# Mutating a nanobody against an NlpC/P60 family protein

The target was a bacterial NlpC/P60 family protein.

Target sequence: MVIDTALAQLGKPYVWAGAGPNVYDCSGLTQFAYRAAGITLPHSSRMQSTMGVPVDRAHLQPGDLVFYYSPVGHVGIYLGDGLMVHAPTSGDVVRVASIDMWGYNTARRLV

Starting nanobody, numbered sequentially along the chain: QVQLQESGGGLVQPGGSLRLSCAASGTDHGLDFMGWYRQAPGKERELVASILGKRSRRYAESVEGRFTISRDNVKNTLYLQMNSLKPEDTAMYYCRDLLTLSWGQGTQVTVSS

Predicted starting complex, target first:
């Protein structure tokens, strides 16, 4: 449900402070996707990075949130096979990307 | 440049089956990141099935156990086998390359009660 909701947003523009249904920033995409599962997330990647239980990178499962930078400033939704869906930055769109991006910080499991 | 063309839609009775095809051209990635979406009247497009890499296949809860996504890399064609069709499956069905974000034109599936 979360992953399918997030993948339905592919191609929609990144807009700072966006939280759906038409535009997203990084934490707005995760907020929108988890709302479909009945889970309310704050619209802040830093706040999201303190929720749920920590998950080692080697034990990621589809749906886990992956966080970047120190302090945390970016979040994506893990898809499996080293891939995530995320809203990357201004001028871009919601897209699939490798989790092997600079600045990997932590991961969280909310379900 | 990726081009996607769906076919195989039509009118079926409840409980019937259809197989949708999506002919792809202009891609070398082996159809490793593909999705089937649908859009019912008055609703947003929703993802119903996806291939995410070599082993991962995902399905929306509403279609799990009834729909099967598959591919033929020789023919460069993505498939959606739809069994036990219900009136709520009525929608325009689209294939999509999840890496390039390219859409097909869609094929209509109508399940009449």
């Amino acid at each position: 449900m979360v992953i399918d909701t997030a993948l339905a947003q592919l191609g929609k523009p990144y807009v700072w402070a966006g939280a759906g249904p038409n535009v997203y920033d990084c934490s707005g995409l995760t907020q929108f996707a988890y709302r479909a599962a009945g889970i309310t997330l704050p619209h802040s990647s830093r706040m999201q990075s303190t929720m749920g239980v920590p998950v080692d990178r080697a034990h990621l499962q589809p749906g886990d949130l992956v966080f970047y930078y120190s302090p945390v400033g970016h979040v994506g939704i893990y898809l499996g096979d080293g891939l995530m869906v995320h809203a990357p930055t201004s001028g871009d769109v919601v897209r699939v990307a490798s989790i092997d991006m600079w600045g990997y910080n932590t991961a969280r499991r909310l379900v | 440049q990726v081009q996607l063309q769906e076919s195989g839609g039509g009118l079926v009775q409840p409980g019937g089956s259809l197989r949708l095809s999506c002919a792809a051209s202009g891609t070398d990635h082996g159809l490793d990141f593909m999705g089937w979406y649908r859009q019912a009247p008055g609703k947003e497009r929703e993802l119903v099935a996806s291939i995410l890499g070599k082993r991962s296949r995902r399905y929306a809860e509403s279609v799990e156990g009834r729909f099967t996504i598959s591919r033929d890399n020789v023919k460069n064609t993505l498939y959606l086998q739809m069994n036990s069709l219900k009136p709520e499956d009525t929608a325009m069905y689209y294939c999509r390359d999840l890496l390039t974000l390219s859409w097909g034109q869609g094929t209509q599936v109508t399940v009449s009660s």

All structures and binding outcomes here were predicted by computer, and none was measured in an assay.

## Step 1: Positions 58 and 101

The nanobody received isoleucine in place of Arg58 and glutamate in place of Leu101. In CDR2, Arg58 had touched target Ile3 and formed a salt bridge with Asp4; in CDR3, Leu101 had rested on target Leu10. Predicted affinity was far lower than that of the parent sequence, the best design so far. No reliable complex emerged. Either losing the salt bridge or putting a charge beside a leucine could have been responsible.

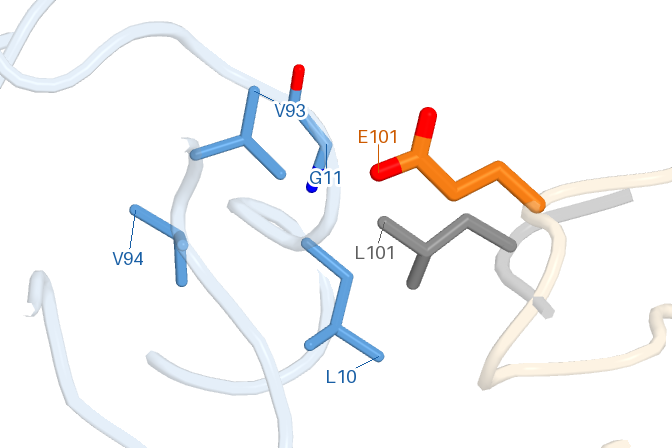
Glutamate in place of Leu101 near target Leu10 and Gly11, with the old side chain gray, the new one orange and target residues blue. In every panel, a dashed line is a polar contact in that particular model; the text follows the consensus of the predictions, so the two can differ.

## Step 2: Position 52

Isoleucine went in place of Leu52, a CDR2 residue lying against target Leu7. This variant was predicted to bind worse, and its position on the target was uncertain. The two side chains are isomers, so shape probably mattered more than hydrophobicity.

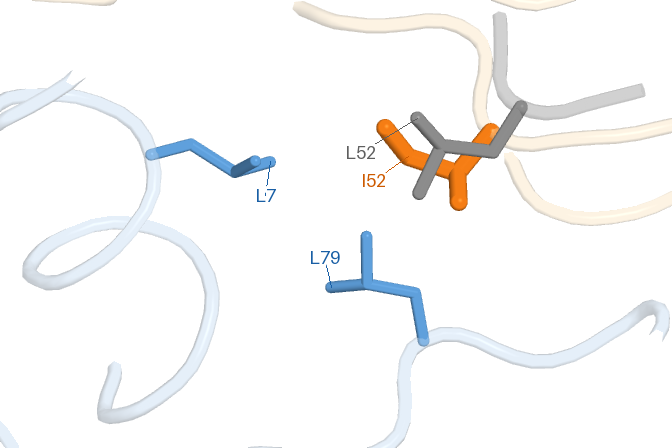
Isoleucine in place of Leu52, with target Leu7 and Leu79.

## Step 3: Position 52

Asparagine was tried in place of Leu52, again beside target Leu7. Predicted recognition was much poorer than in the parent sequence, with no dependable binding geometry. A polar amide was presumably a poor partner for leucine.

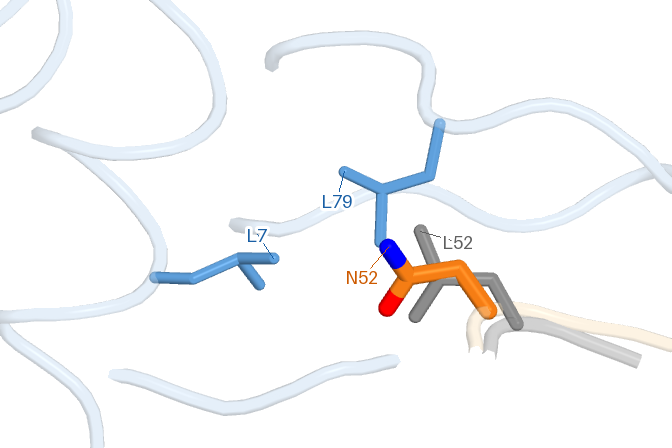
Asparagine in place of Leu52, with target Leu7 and Leu79.

## Step 4: Positions 98 and 101

CDR3 took phenylalanine in place of Leu98 and glycine in place of Leu101, both of which had contacted target Leu10. The pair greatly weakened predicted binding and left the complex unresolved. Glycine removed a hydrophobic side chain while phenylalanine added bulk, and their effects could not be separated.

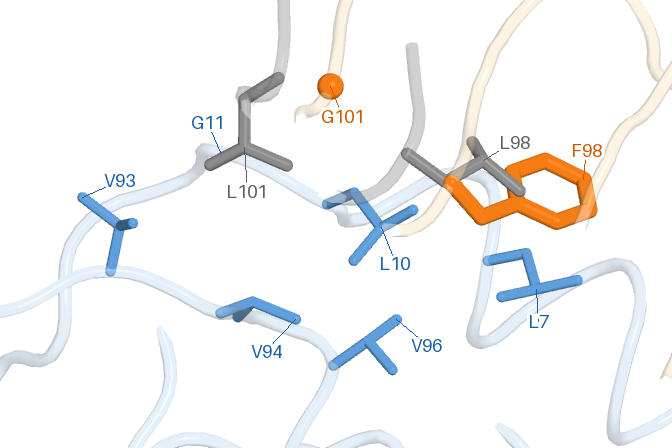
Phenylalanine in place of Leu98 and glycine in place of Leu101, with target Leu7, Leu10 and Val96.

## Step 5: Position 53

Tyrosine went in place of Gly53, which had only grazed target Asp81 from CDR2. The nanobody was expected to bind more loosely. No trustworthy arrangement was found, though a large ring may have crowded the site or strained the loop.

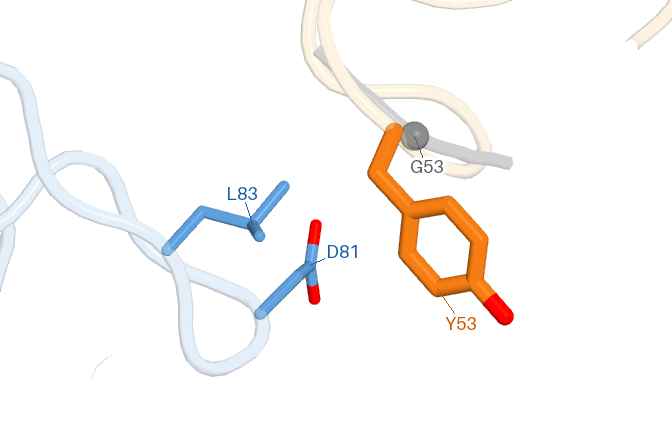
Tyrosine in place of Gly53, with target Asp81 and Leu83.

## Step 6: Position 99

Histidine went in place of Leu99, the CDR3 partner of target Val96. When it was introduced, predicted binding declined. Its contacts could not be established, but a polar ring plausibly suited valine less well than leucine had.

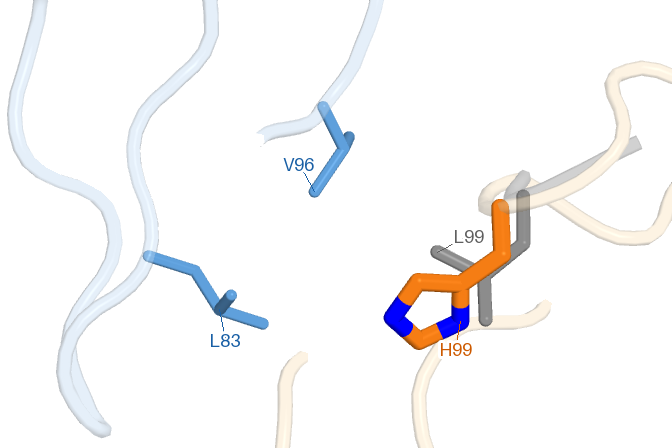
Histidine in place of Leu99, with target Leu83 and Val96.

## Step 7: Position 96

Leucine went in place of Arg96 in the nanobody's CDR3. The arginine had leaned on target Leu10 and hydrogen-bonded to its backbone. Computed affinity was higher, and this variant became the parent sequence.

Leu96 lost the hydrogen bond and only brushed target Leu10, so contacts alone did not explain the gain. Perhaps holding a charge in these hydrophobic surroundings had cost more than the bond repaid.

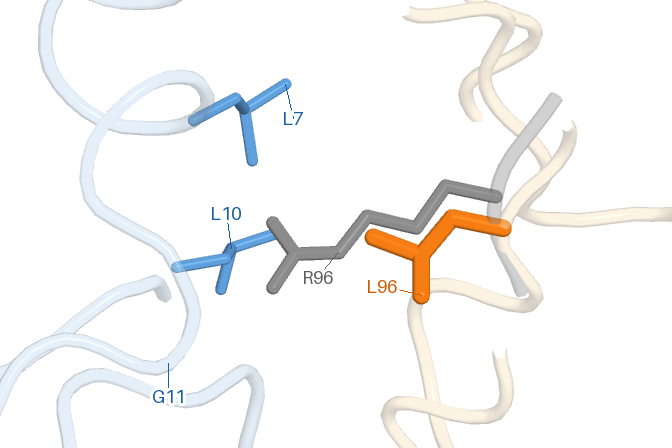
Leucine in place of Arg96, with target Leu7, Leu10 and Gly11.

## Step 8: Position 52

Isoleucine in place of Leu52, the neighbor of target Leu7, was revisited with Leu96 present. The variant was predicted to bind worse than its parent. This time Ile52 could be seen touching target Leu7 and Leu79. The added contact did not help, perhaps because branching close to the backbone fitted less comfortably.

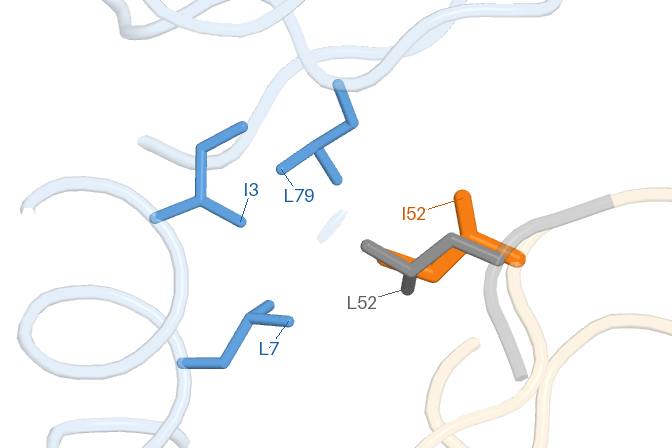
Isoleucine in place of Leu52, with target Ile3, Leu7 and Leu79.

## Step 9: Position 52

Phenylalanine in place of Leu52 put a ring at the same contact with target Leu7. Modelled recognition was poorer than in the parent sequence. Phe52 left Leu7 for target Leu79, Gly80 and Leu83, suggesting that the ring did not fit the space leucine had filled.

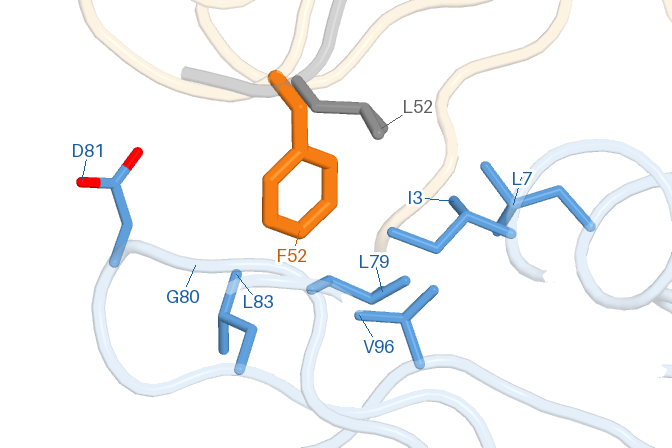
Phenylalanine in place of Leu52, with target Leu7, Leu79, Gly80 and Leu83.

## Step 10: Positions 33 and 50

Alanine went in place of Phe33, and asparagine in place of Ser50. Phe33 in CDR1 had covered target Asp81 and Leu83, while Ser50 in CDR2 had skimmed Asp4 and Leu7. The predicted effect was a sharp weakening, with no credible placement on the target. Losing the ring was a plausible cause, although asparagine might also have crowded its site.

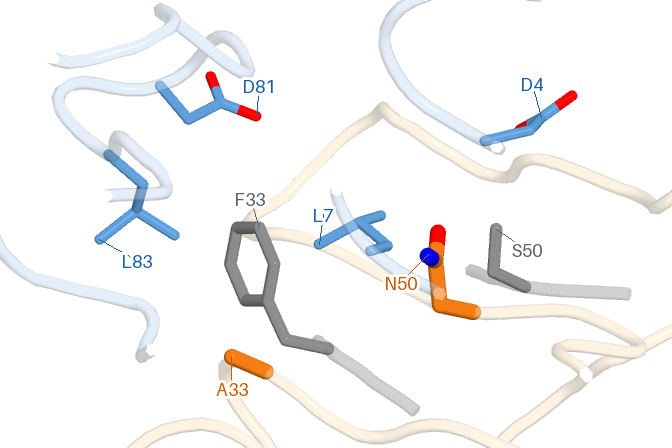
Alanine in place of Phe33 and asparagine in place of Ser50, with target Asp4, Leu7, Asp81 and Leu83.

## Step 11: Position 101

Phenylalanine went in place of Leu101, which in this parent touched target Leu10 and Arg95. The variant was expected to bind far more loosely, and could not be docked with confidence. Hydrophobicity alone seemed insufficient here; the ring may have been the wrong shape.

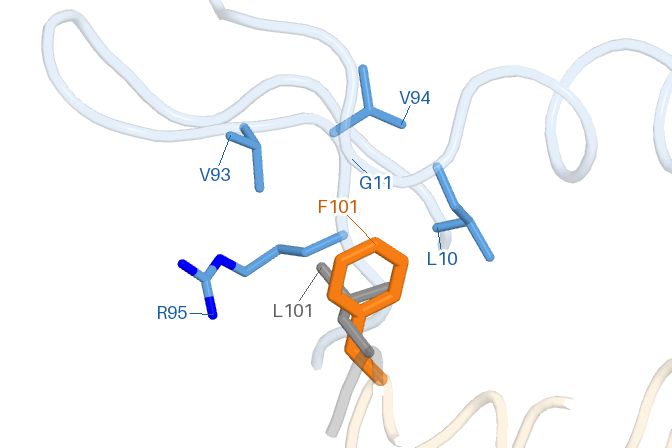
Phenylalanine in place of Leu101, with target Leu10, Gly11 and Arg95.

## Step 12: Position 33

Tyrosine in place of Phe33 added a hydroxyl to the ring lying over target Asp81 and Leu83. With this mutation, predicted binding improved, and it joined Leu96 in the parent sequence.

Tyr33 kept both contacts and gained a hydrogen bond to target Asp81. It probably succeeded by serving both neighbors, offering a ring to the leucine and a donor to the aspartate.

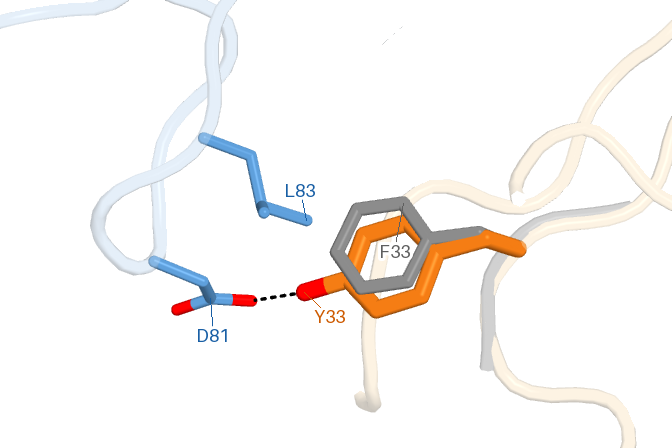
Tyrosine in place of Phe33, with target Asp81 and Leu83.

## Step 13: Positions 33 and 99

Arginine went in place of Tyr33, and proline in place of Leu99. Tyr33 had engaged target Asp81 and Leu83, and Leu99 had met target Val96. Computed affinity was far lower, and no well-defined complex formed. Arginine could in principle have paired with Asp81, but it removed the ring, while proline constrained CDR3. Either might have done the damage.

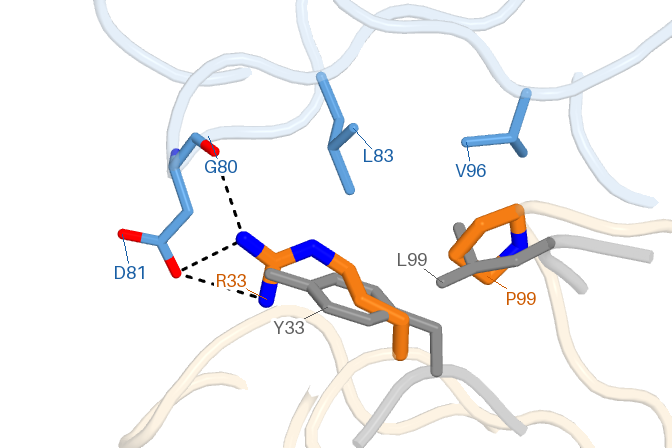
Arginine in place of Tyr33 and proline in place of Leu99, with target Asp81, Leu83 and Val96.

## Step 14: Positions 56 and 98

Asparagine went in place of Ser56, a CDR2 residue with no consistent target contact, and phenylalanine in place of Leu98, which had touched target Leu10. The variant was predicted to bind better, and both mutations were carried forward.

Phe98 reached target Leu7 as well as Leu10, whereas Asn56 still made no lasting contact. Wider hydrophobic coverage was the likelier explanation, but neither mutation was tested alone. Phe98 had also appeared in step 4, with a different partner mutation and parent, so a setback for a pair need not condemn both members.

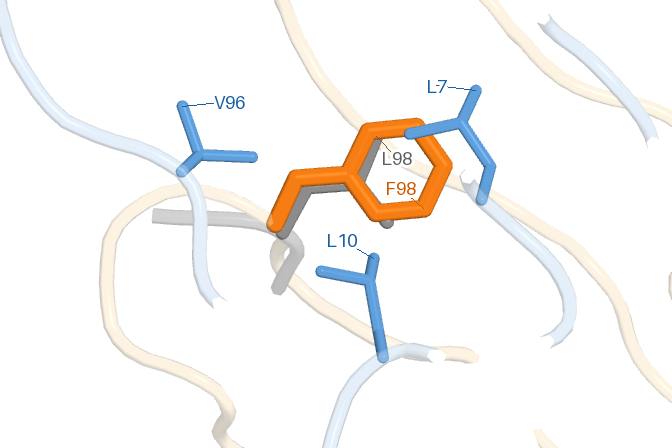
Phenylalanine in place of Leu98, with target Leu7, Leu10 and Val96.

## Step 15: Positions 52 and 101

Phenylalanine went in place of Leu52, beside target Leu7, and glycine in place of Leu101, beside target Leu10 and Arg95. Predicted recognition was poorer than in the parent sequence.

Phe52 again moved to target Leu79, Gly80 and Leu83, and Gly101 kept no regular contact. The nanobody's Leu47, Arg58 and Leu99 also lost their packing against target Asp4, Ile3 and Val96, respectively, suggesting that the whole interface had shifted.

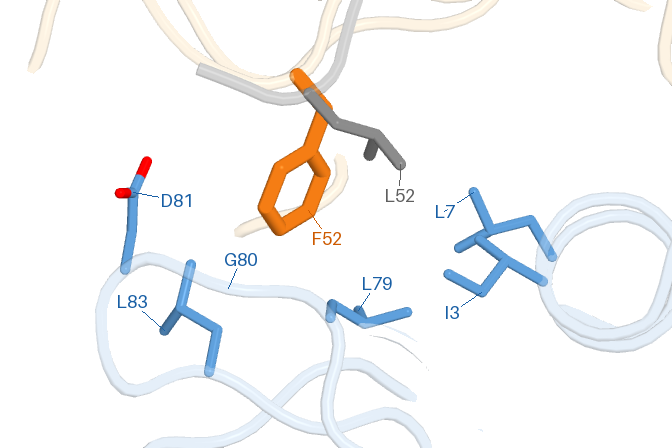
Phenylalanine in place of Leu52, with target Leu7, Leu79, Gly80 and Leu83.

## Step 16: Position 101

Tyrosine went in place of Leu101, the partner of target Leu10 and Arg95. It weakened modelled binding greatly.

Tyr101 touched target Leu10 and Gly11 and hydrogen-bonded to the Leu10 backbone, while Tyr33 gained a bond to the backbone of target Gly80. However, the nanobody's Leu96 lost target Leu10, and its Leu99 lost target Val96. The ring may have displaced CDR3, sacrificing packing that the new hydrogen bonds could not replace.

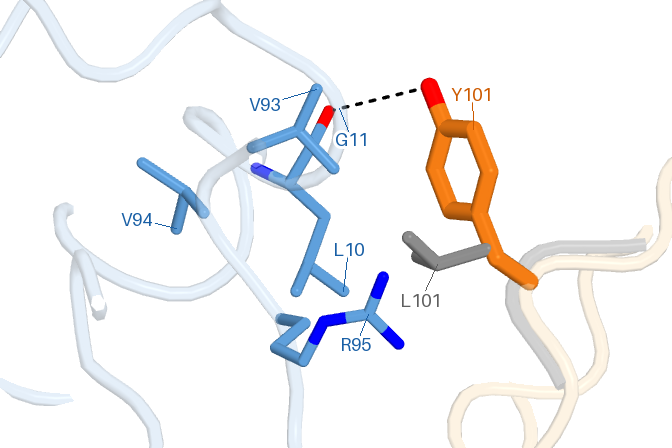
Tyrosine in place of Leu101, with target Leu10, Gly11 and Arg95.

## Step 17: Positions 50 and 58

Glutamate went in place of Ser50, and serine in place of Arg58. Ser50 had lightly touched target Asp4 and Leu7; Arg58 had lain against target Ile3 and Asp4, forming a salt bridge with the latter. The variant was expected to bind more loosely.

Glu50 contacted target Leu7 but brought a negative charge close to Asp4, to which Ser58 offered only a hydrogen bond. The salt bridge from framework Glu44 to target Lys12 also disappeared. Repulsion and lost attraction probably combined, in unknown proportions.

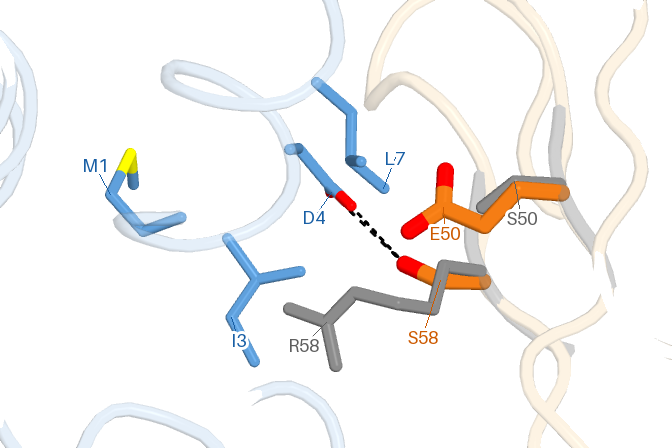
Glutamate in place of Ser50 and serine in place of Arg58, with target Ile3, Asp4 and Leu7.

## Step 18: Position 99

Tryptophan went in place of Leu99, which by now spanned target Leu83 and Val96. Predicted binding declined steeply. Trp99 kept Leu83 but lost Val96. Together with the histidine result, this suggested that the site preferred a compact aliphatic side chain to an aromatic ring.

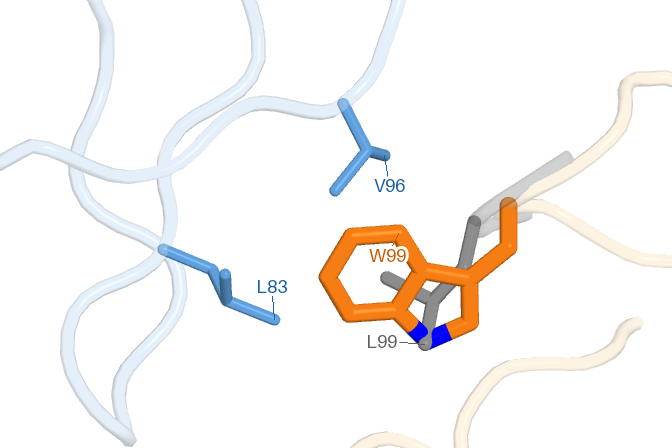
Tryptophan in place of Leu99, with target Leu83 and Val96.

## Step 19: Position 101

Proline went in place of Leu101, which had contacted target Leu10 and Arg95. Computed affinity was far lower than the parent's. Pro101 lost Leu10 and scarcely reached Arg95, probably because it was too short and restricted the loop.

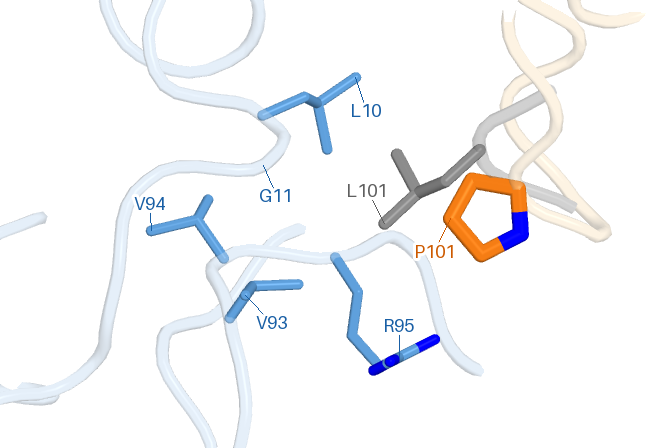
Proline in place of Leu101, with target Leu10, Gly11 and Arg95.

## The best design and what the target wants

The best design came from step 14 and carried Tyr33, Asn56, Leu96 and Phe98. It was predicted to bind far better than the starting nanobody, although its modelled interface was only moderately certain.

Best sequence: QVQLQESGGGLVQPGGSLRLSCAASGTDHGLDYMGWYRQAPGKERELVASILGKRNRRYAESVEGRFTISRDNVKNTLYLQMNSLKPEDTAMYYCLDFLTLSWGQGTQVTVSS

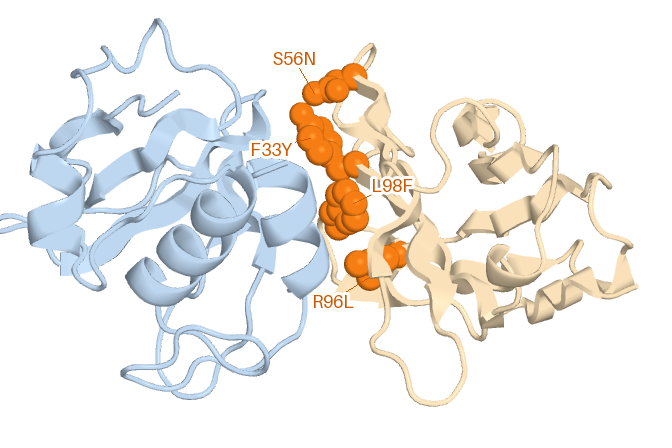
The whole final complex, with the target pale blue, the nanobody pale orange and side chains that differ from the start as orange spheres.

The predictions favored hydrophobic side chains of well-matched shape around target Leu7, Leu10, Leu83 and Val96. That meant leucine at nanobody positions 52, 99 and 101, where every replacement tried, alone or paired, fared worse. They also favored leucine over arginine at 96 and, less certainly, phenylalanine at 98.

Polar groups were favored where the target offered a partner: Tyr33 for target Asp81 and, on the evidence of paired mutations, Arg58 for target Asp4. The framework contributed too, with Tyr37 bonding to the backbone of target Leu7, Glu44 pairing with target Lys12, and Leu47 touching target Asp4, Leu7 and Ala8, though none of the three was mutated.

The predictions argued against aromatic rings at nanobody positions 52, 53, 99 and 101, polar residues or proline in place of the leucines at 52, 99 and 101, and probably negative charge near target Asp4. Above all, they disfavored gaining a hydrogen bond at the expense of CDR3's hydrophobic packing.